# A minibinder for a Caulobacteraceae methyltransferase domain

The target is a methyltransferase type 11 domain-containing protein from Caulobacteraceae, possibly just one domain of it.

Target sequence: MNFGPASGLGVEDGTADVVLVARAFHNWARADLTDRYMAEFFRALKPGGILAVEQHRAEEGLNATDTASTGYVPESYVIRAAQAAGFELDARSELNANAADDRDHPFGVWTLPPVRRTEQGGRTLTEAERAAFDAIGESDRMTLRFRKPE

Starting binder, 66 residues: VSEEELTEAQKYLKEIEELDKEYRKELGLSEEEKGYKAILDGDILIVFVIKPNKKIINYIMKMFMQ

All structures and effects here are computed predictions, with no binding measurements behind them.

The binder's second strand pairs with the target's D17–A22 strand through backbone hydrogen bonds from L45, V47 and V49. On one side, binder I46 and F48 rest against a hydrophobic patch that includes target P5, L9, W28 and F41. On the other, the binder's second helix covers target V18, L20 and T143–R145. Binder E8 and D43 meet target R23.

Each variant is built on the baseline, the best design so far, and compared with it.

## 1. S30E and I50K

The predicted effect on affinity of S30E with I50K is detrimental. Binder loop position 30 has no stable target contact either way. Loop residue 50 trades a light touch on target V11 for one on D17, while binder F48 gains target A16 but loses A6, and binder K37 loses side-chain contact with target L9. The hydrophobic patch may be disturbed, though neither change is tested alone.

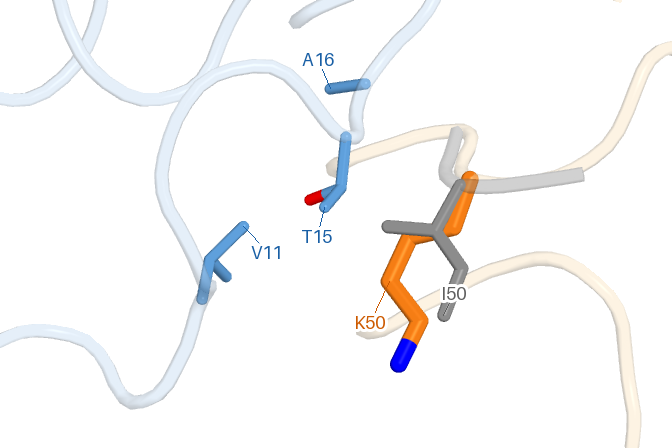
I50K near target V11, T15 and A16, with the old side chain gray, the new one orange and target residues blue. These views use one predicted model apiece and draw its polar contacts as dashes; the discussion ignores those that don't recur across predictions.

## 2. K51V

Swap in K51V and the modelled binder ends up binding much like the baseline. Both side chains at this loop position only graze target D17, so the lysine's charge apparently contributes little.

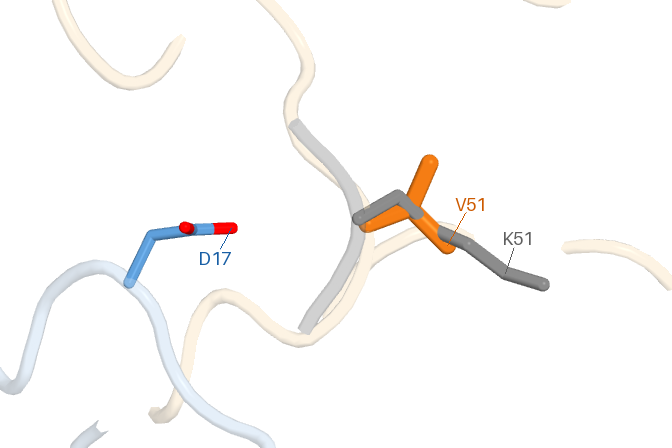
K51V beside target D17.

## 3. I50Y and M61K

Carrying I50Y and M61K, the binder is predicted to be weaker than the baseline. The loop tyrosine settles against target A16. In the second helix, binder M61 lies against target I50 and R145, but lysine holds neither, plausibly because its charge suits neither a hydrocarbon nor an arginine. Binder F48 also loses target A6, while D43 gains a hydrogen bond to target W110. Either change could be responsible.

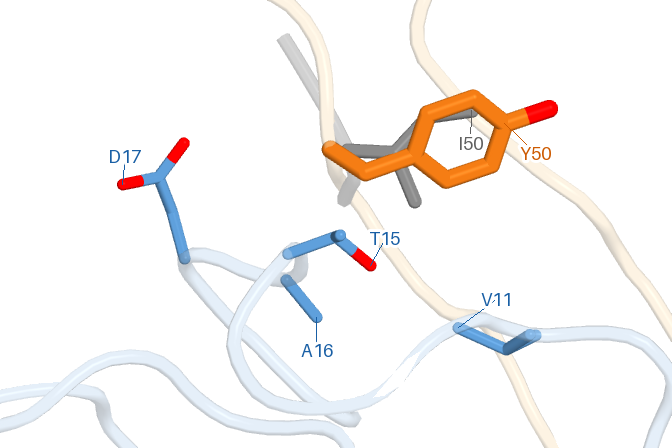
I50Y with target V11, T15, A16 and D17.

## 4. E8T and F48M

No effect on affinity is expected from E8T with F48M. In the first helix, threonine keeps the contact with target R23 and replaces a like-charge approach to target E138 with a hydrogen bond. Methionine at 48 retains most of the hydrophobic patch but gives up target A6 and A44. A gain and a loss may cancel, or both may be small.

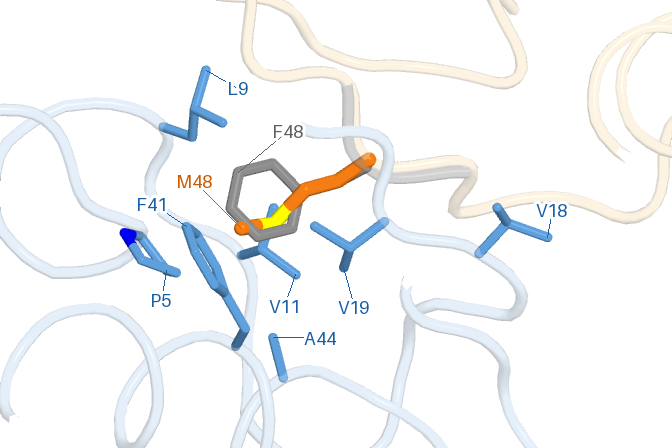
F48M among target P5, L9, V11, V19 and F41.

## 5. M63K

With M63K swapped in, predicted binding stays about level. This second-helix methionine only brushes target S93, L95 and T143, and lysine still brushes the last two. So peripheral a site seems able to take a charge.

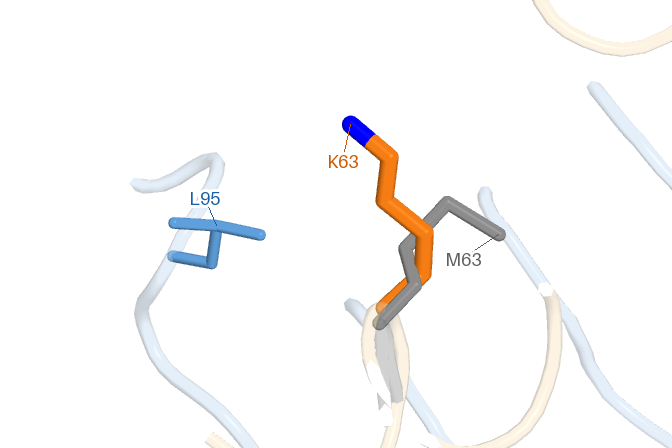
M63K near target L95.

## 6. M63R

Carrying M63R, the binder is probably no different from the baseline in modelled affinity. Arginine skims target L95 and T143 as lysine does, supporting that reading. Elsewhere, binder K37 picks up target V11 without evident benefit.

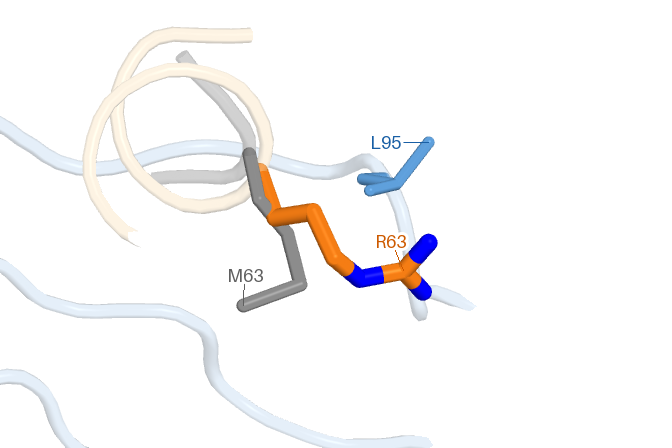
M63R near target L95.

## 7. Y12F and F48K

The computed effect of Y12F with F48K is detrimental. The binder shifts on the target. Lysine at 48 leaves the hydrophobic patch and only grazes target T15 and D17. Phenylalanine at 12, in the first helix, keeps target L20 but loses A22 and the hydrogen bond to E54. Binder K37 lets go of target L9, and new contacts with target A22 and R23 do not compensate. The cost of burying a charge is a likely cause, though F48K is not isolated.

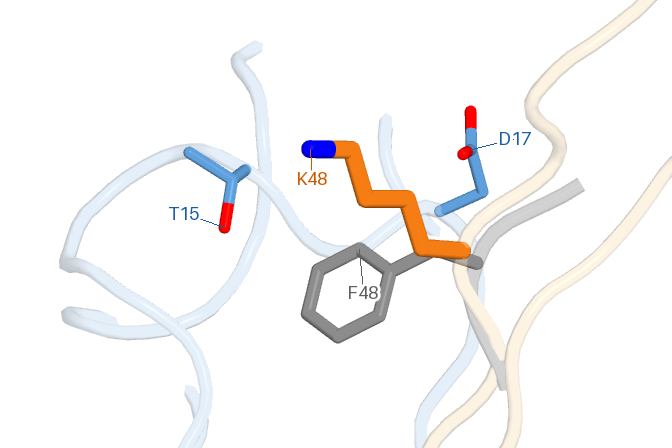
F48K with target T15 and D17, the old binder laid onto the new pose.

## 8. P52L

Swap in P52L and expected affinity is essentially unchanged. The loop proline hardly reaches target D17, whereas leucine rests against it and adds a backbone hydrogen bond. Such contacts at an edge may be worth little when water can satisfy the same groups.

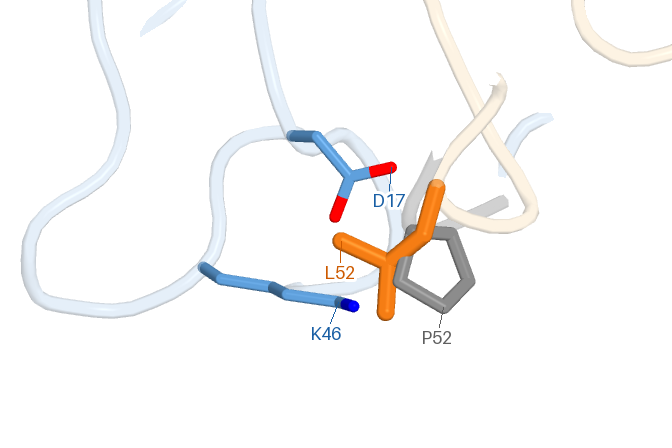
P52L with target D17 and K46.

## 9. Y12L

Carrying Y12L, the binder is predicted to match the baseline. Tyrosine contacts target L20, A22 and E54 and hydrogen-bonds to E54, while leucine keeps only a faint touch on L20. The ring and its hydroxyl therefore look dispensable, despite their apparent fit.

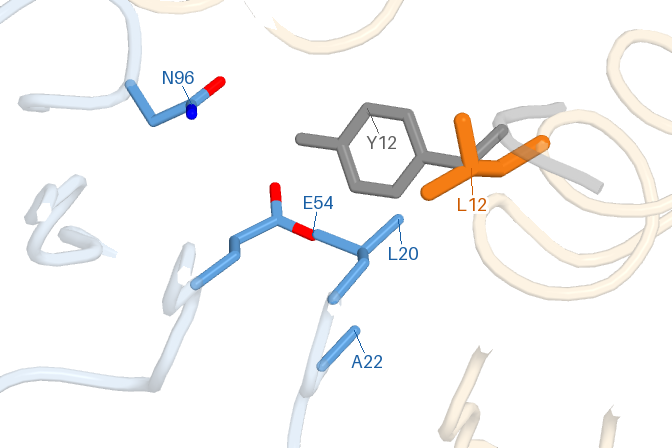
Y12L with target L20, A22, E54 and N96.

## 10. I16L

For I16L, the expected effect on affinity is detrimental. This first-helix isoleucine just reaches target L20, and leucine has no lasting contact, which hardly explains the result. However, binder I57 loses target V18 and binder M61 loses target R145, while other contacts form with target A16 and E54. The different branching may alter how the second helix sits.

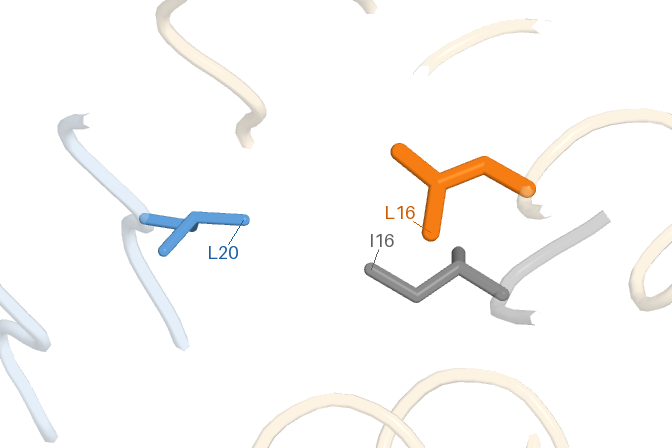
I16L near target L20.

## 11. K37W

Swap in K37W and the binder ends up weaker in the prediction. From the first strand, lysine lies along target L9 and hydrogen-bonds to its backbone. Tryptophan does neither, and binder F48 exchanges target A6 for A16. A slender, flexible hydrogen-bond donor seems to suit this spot better than a bulky ring.

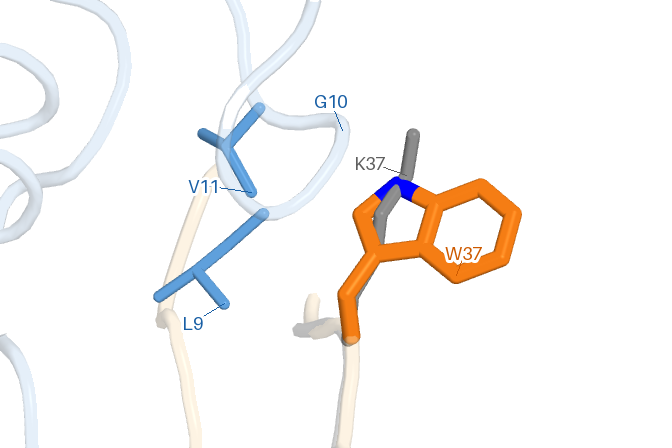
K37W with target L9, G10 and V11.

## 12. E8K and D43N

Carrying E8K and D43N, the binder is expected to hold about as well as the baseline. Lysine at 8 leaves target R23, meets P114 and forms a salt bridge with E138. Asparagine at loop position 43 gives up the aspartate's salt bridge with target R23. One ion pair may simply substitute for the other.

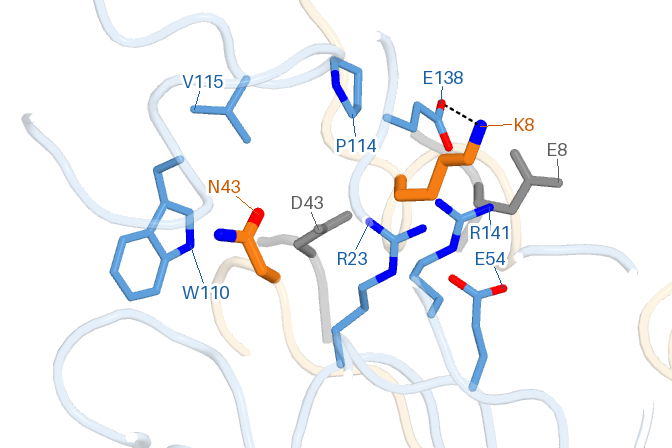
E8K and D43N with target R23, P114, V115 and E138.

## 13. I39Y

I39Y has no appreciable predicted effect on affinity. The first-strand isoleucine sits against target P5 and L9, while tyrosine only skims L9. Binder K37 gains target V11. Close contact from position 39 appears optional.

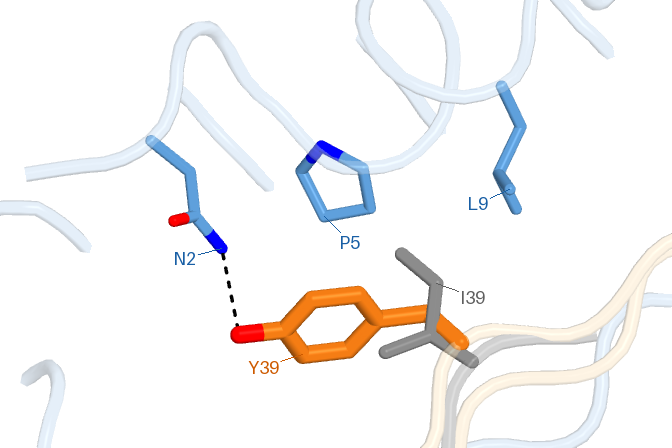
I39Y with target N2, P5 and L9.

## 14. Y12F and I57L

With Y12F and I57L swapped in, modelled binding is weaker. Position 12 again keeps only target L20, and leucine at 57, in the second helix, keeps target V18 but loses D17. Binder K37 and I39 slip off target L9, and binder V47 off target L20. Since Y12L is tolerated, the missing hydrogen bond to target E54 is an unlikely explanation by itself. Looser overall seating is plausible, from either change.

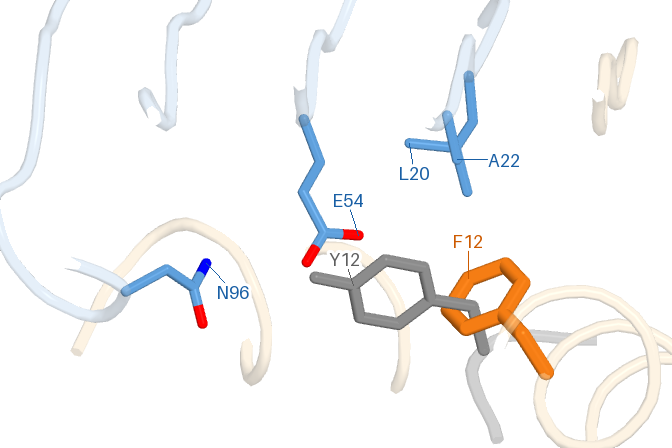
Y12F with target L20, A22, E54 and N96.

## 15. E8D and F64E

Carrying E8D and F64E, the binder is probably weaker than the baseline, by the prediction. Aspartate at 8 forms salt bridges with target R23 and R141 but sits close to acidic E54 and E138. Glutamate at 64, in the second helix, loses the ring's contacts with target L20, V53 and L144, though it gains R145 and a backbone hydrogen bond to S93. Lost hydrophobic burial and crowded negative charge could both contribute.

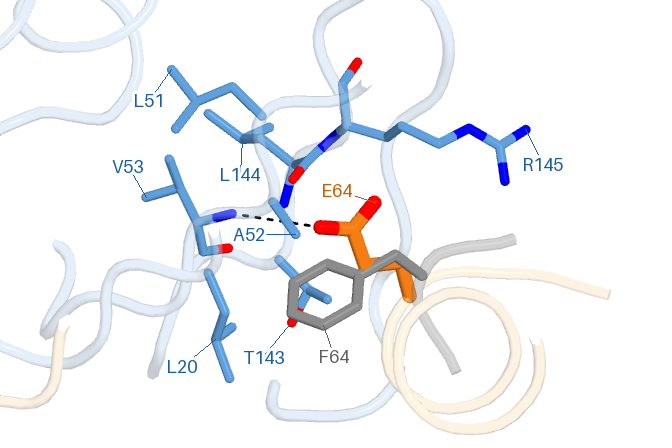
F64E among target L20, A52, V53, T143, L144 and R145.

## 16. V1M and E8T

The predicted effect of V1M with E8T is beneficial, and both changes enter the baseline. Neither residue at the binder's N-terminus engages the target consistently. Threonine at 8 again keeps target R23 and hydrogen-bonds to E138. Binder K37 gains target V11, while M61 loses target R145. Relief of repulsion is a reasonable inference, and would fit variant 4 if F48M offsets it there, but E8T is never tested alone.

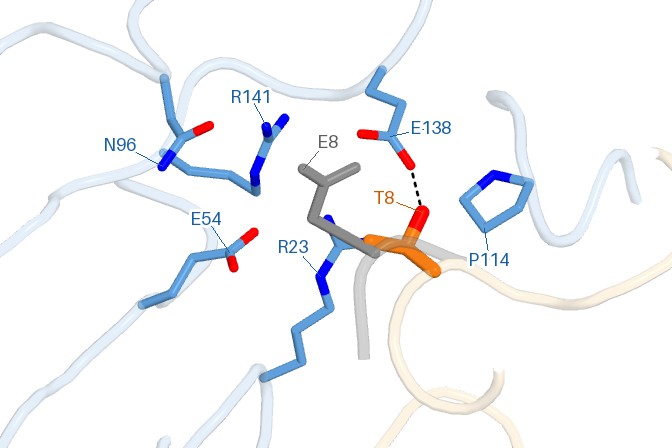
E8T with target R23, E54, E138 and R141.

## 17. M65F

Swap in M65F and the binder ends up stronger in the model, so this change is carried forward too. Near the end of the second helix, methionine contacts only target R145. Phenylalanine spreads across T143, L144 and R145, and binder M61 regains R145. The broad ring probably covers this stretch of strand better. Farther away, binder D43 gains target P114 but also approaches acidic E138.

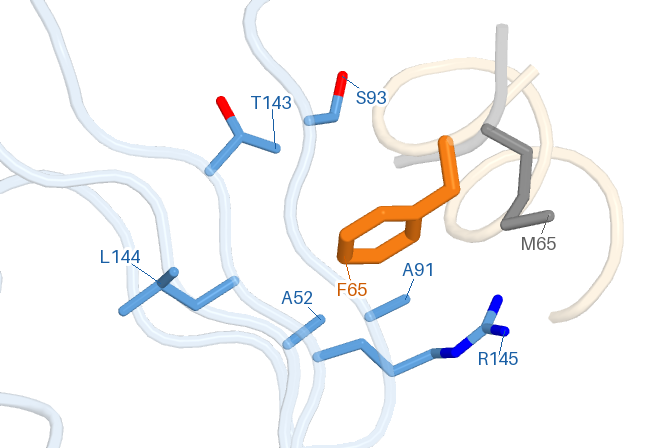
M65F with target T143, L144 and R145.

## 18. L45M

Carrying L45M, the binder is predicted to be weaker than the baseline, which stays as it is. Methionine keeps this strand position's backbone hydrogen bond to target A22 and adds side-chain contacts with L20 and A22. However, binder V47 loses target L20, and D43 moves away from target P114 and E138. The longer side chain may displace its neighbours more than it helps.

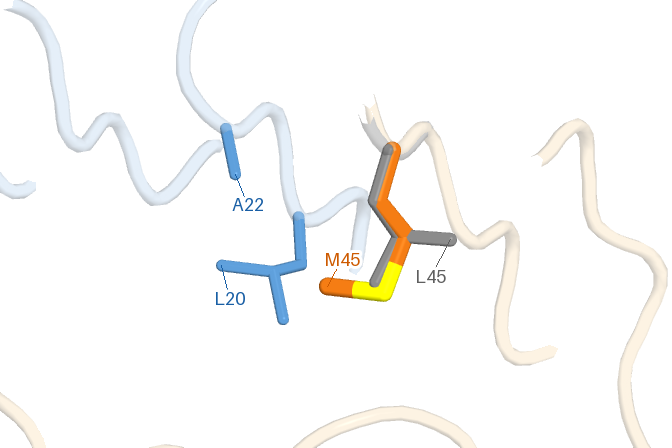
L45M with target L20 and A22.

## The resulting design

The best design is variant 17, which carries V1M, E8T and M65F. It is predicted to bind far better than the start, with a confidently modelled interface.

Final sequence: MSEEELTTAQKYLKEIEELDKEYRKELGLSEEEKGYKAILDGDILIVFVIKPNKKIINYIMKMFFQ

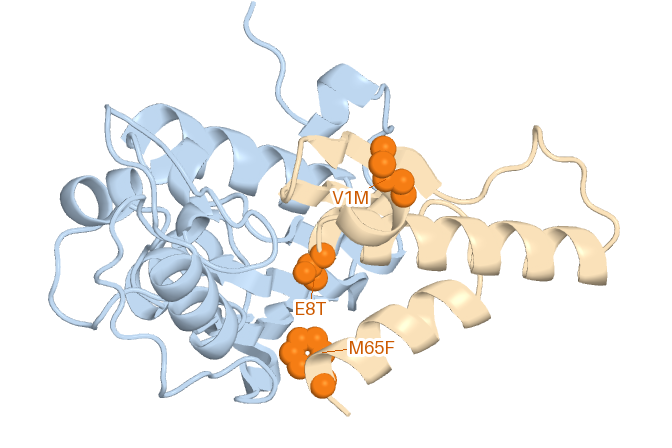
The final complex, with the target pale blue, the binder pale orange and the side chains that differ from the start as orange spheres.

## What this target wants

The predictions favor a binder strand paired with target D17–A22 through positions 45, 47 and 49, with hydrophobic side chains on both flanks. Binder I46 and F48 cover the patch around target P5, L9 and F41. I57, I60, M61, F64 and F65 cover the surface from target V18 and L20 to T143–R145, where phenylalanine at 65 is the only improvement traced to a single change.

At the margins, the predictions favor lysine at binder position 37 for the backbone of target L9 and G10. More tentatively, they favor a small, neutral hydrogen-bonding residue at 8, between target R23 and E138. Binder positions 12, 39, 51, 52 and 63 each tolerate substitution.

They argue against I16L, K37W and L45M, so even conservative swaps need checking. Charges at binder positions 48, 61 and 64 also look unfavorable, as do Y12F, I57L and replacements for binder I50, although all of that evidence comes from paired changes.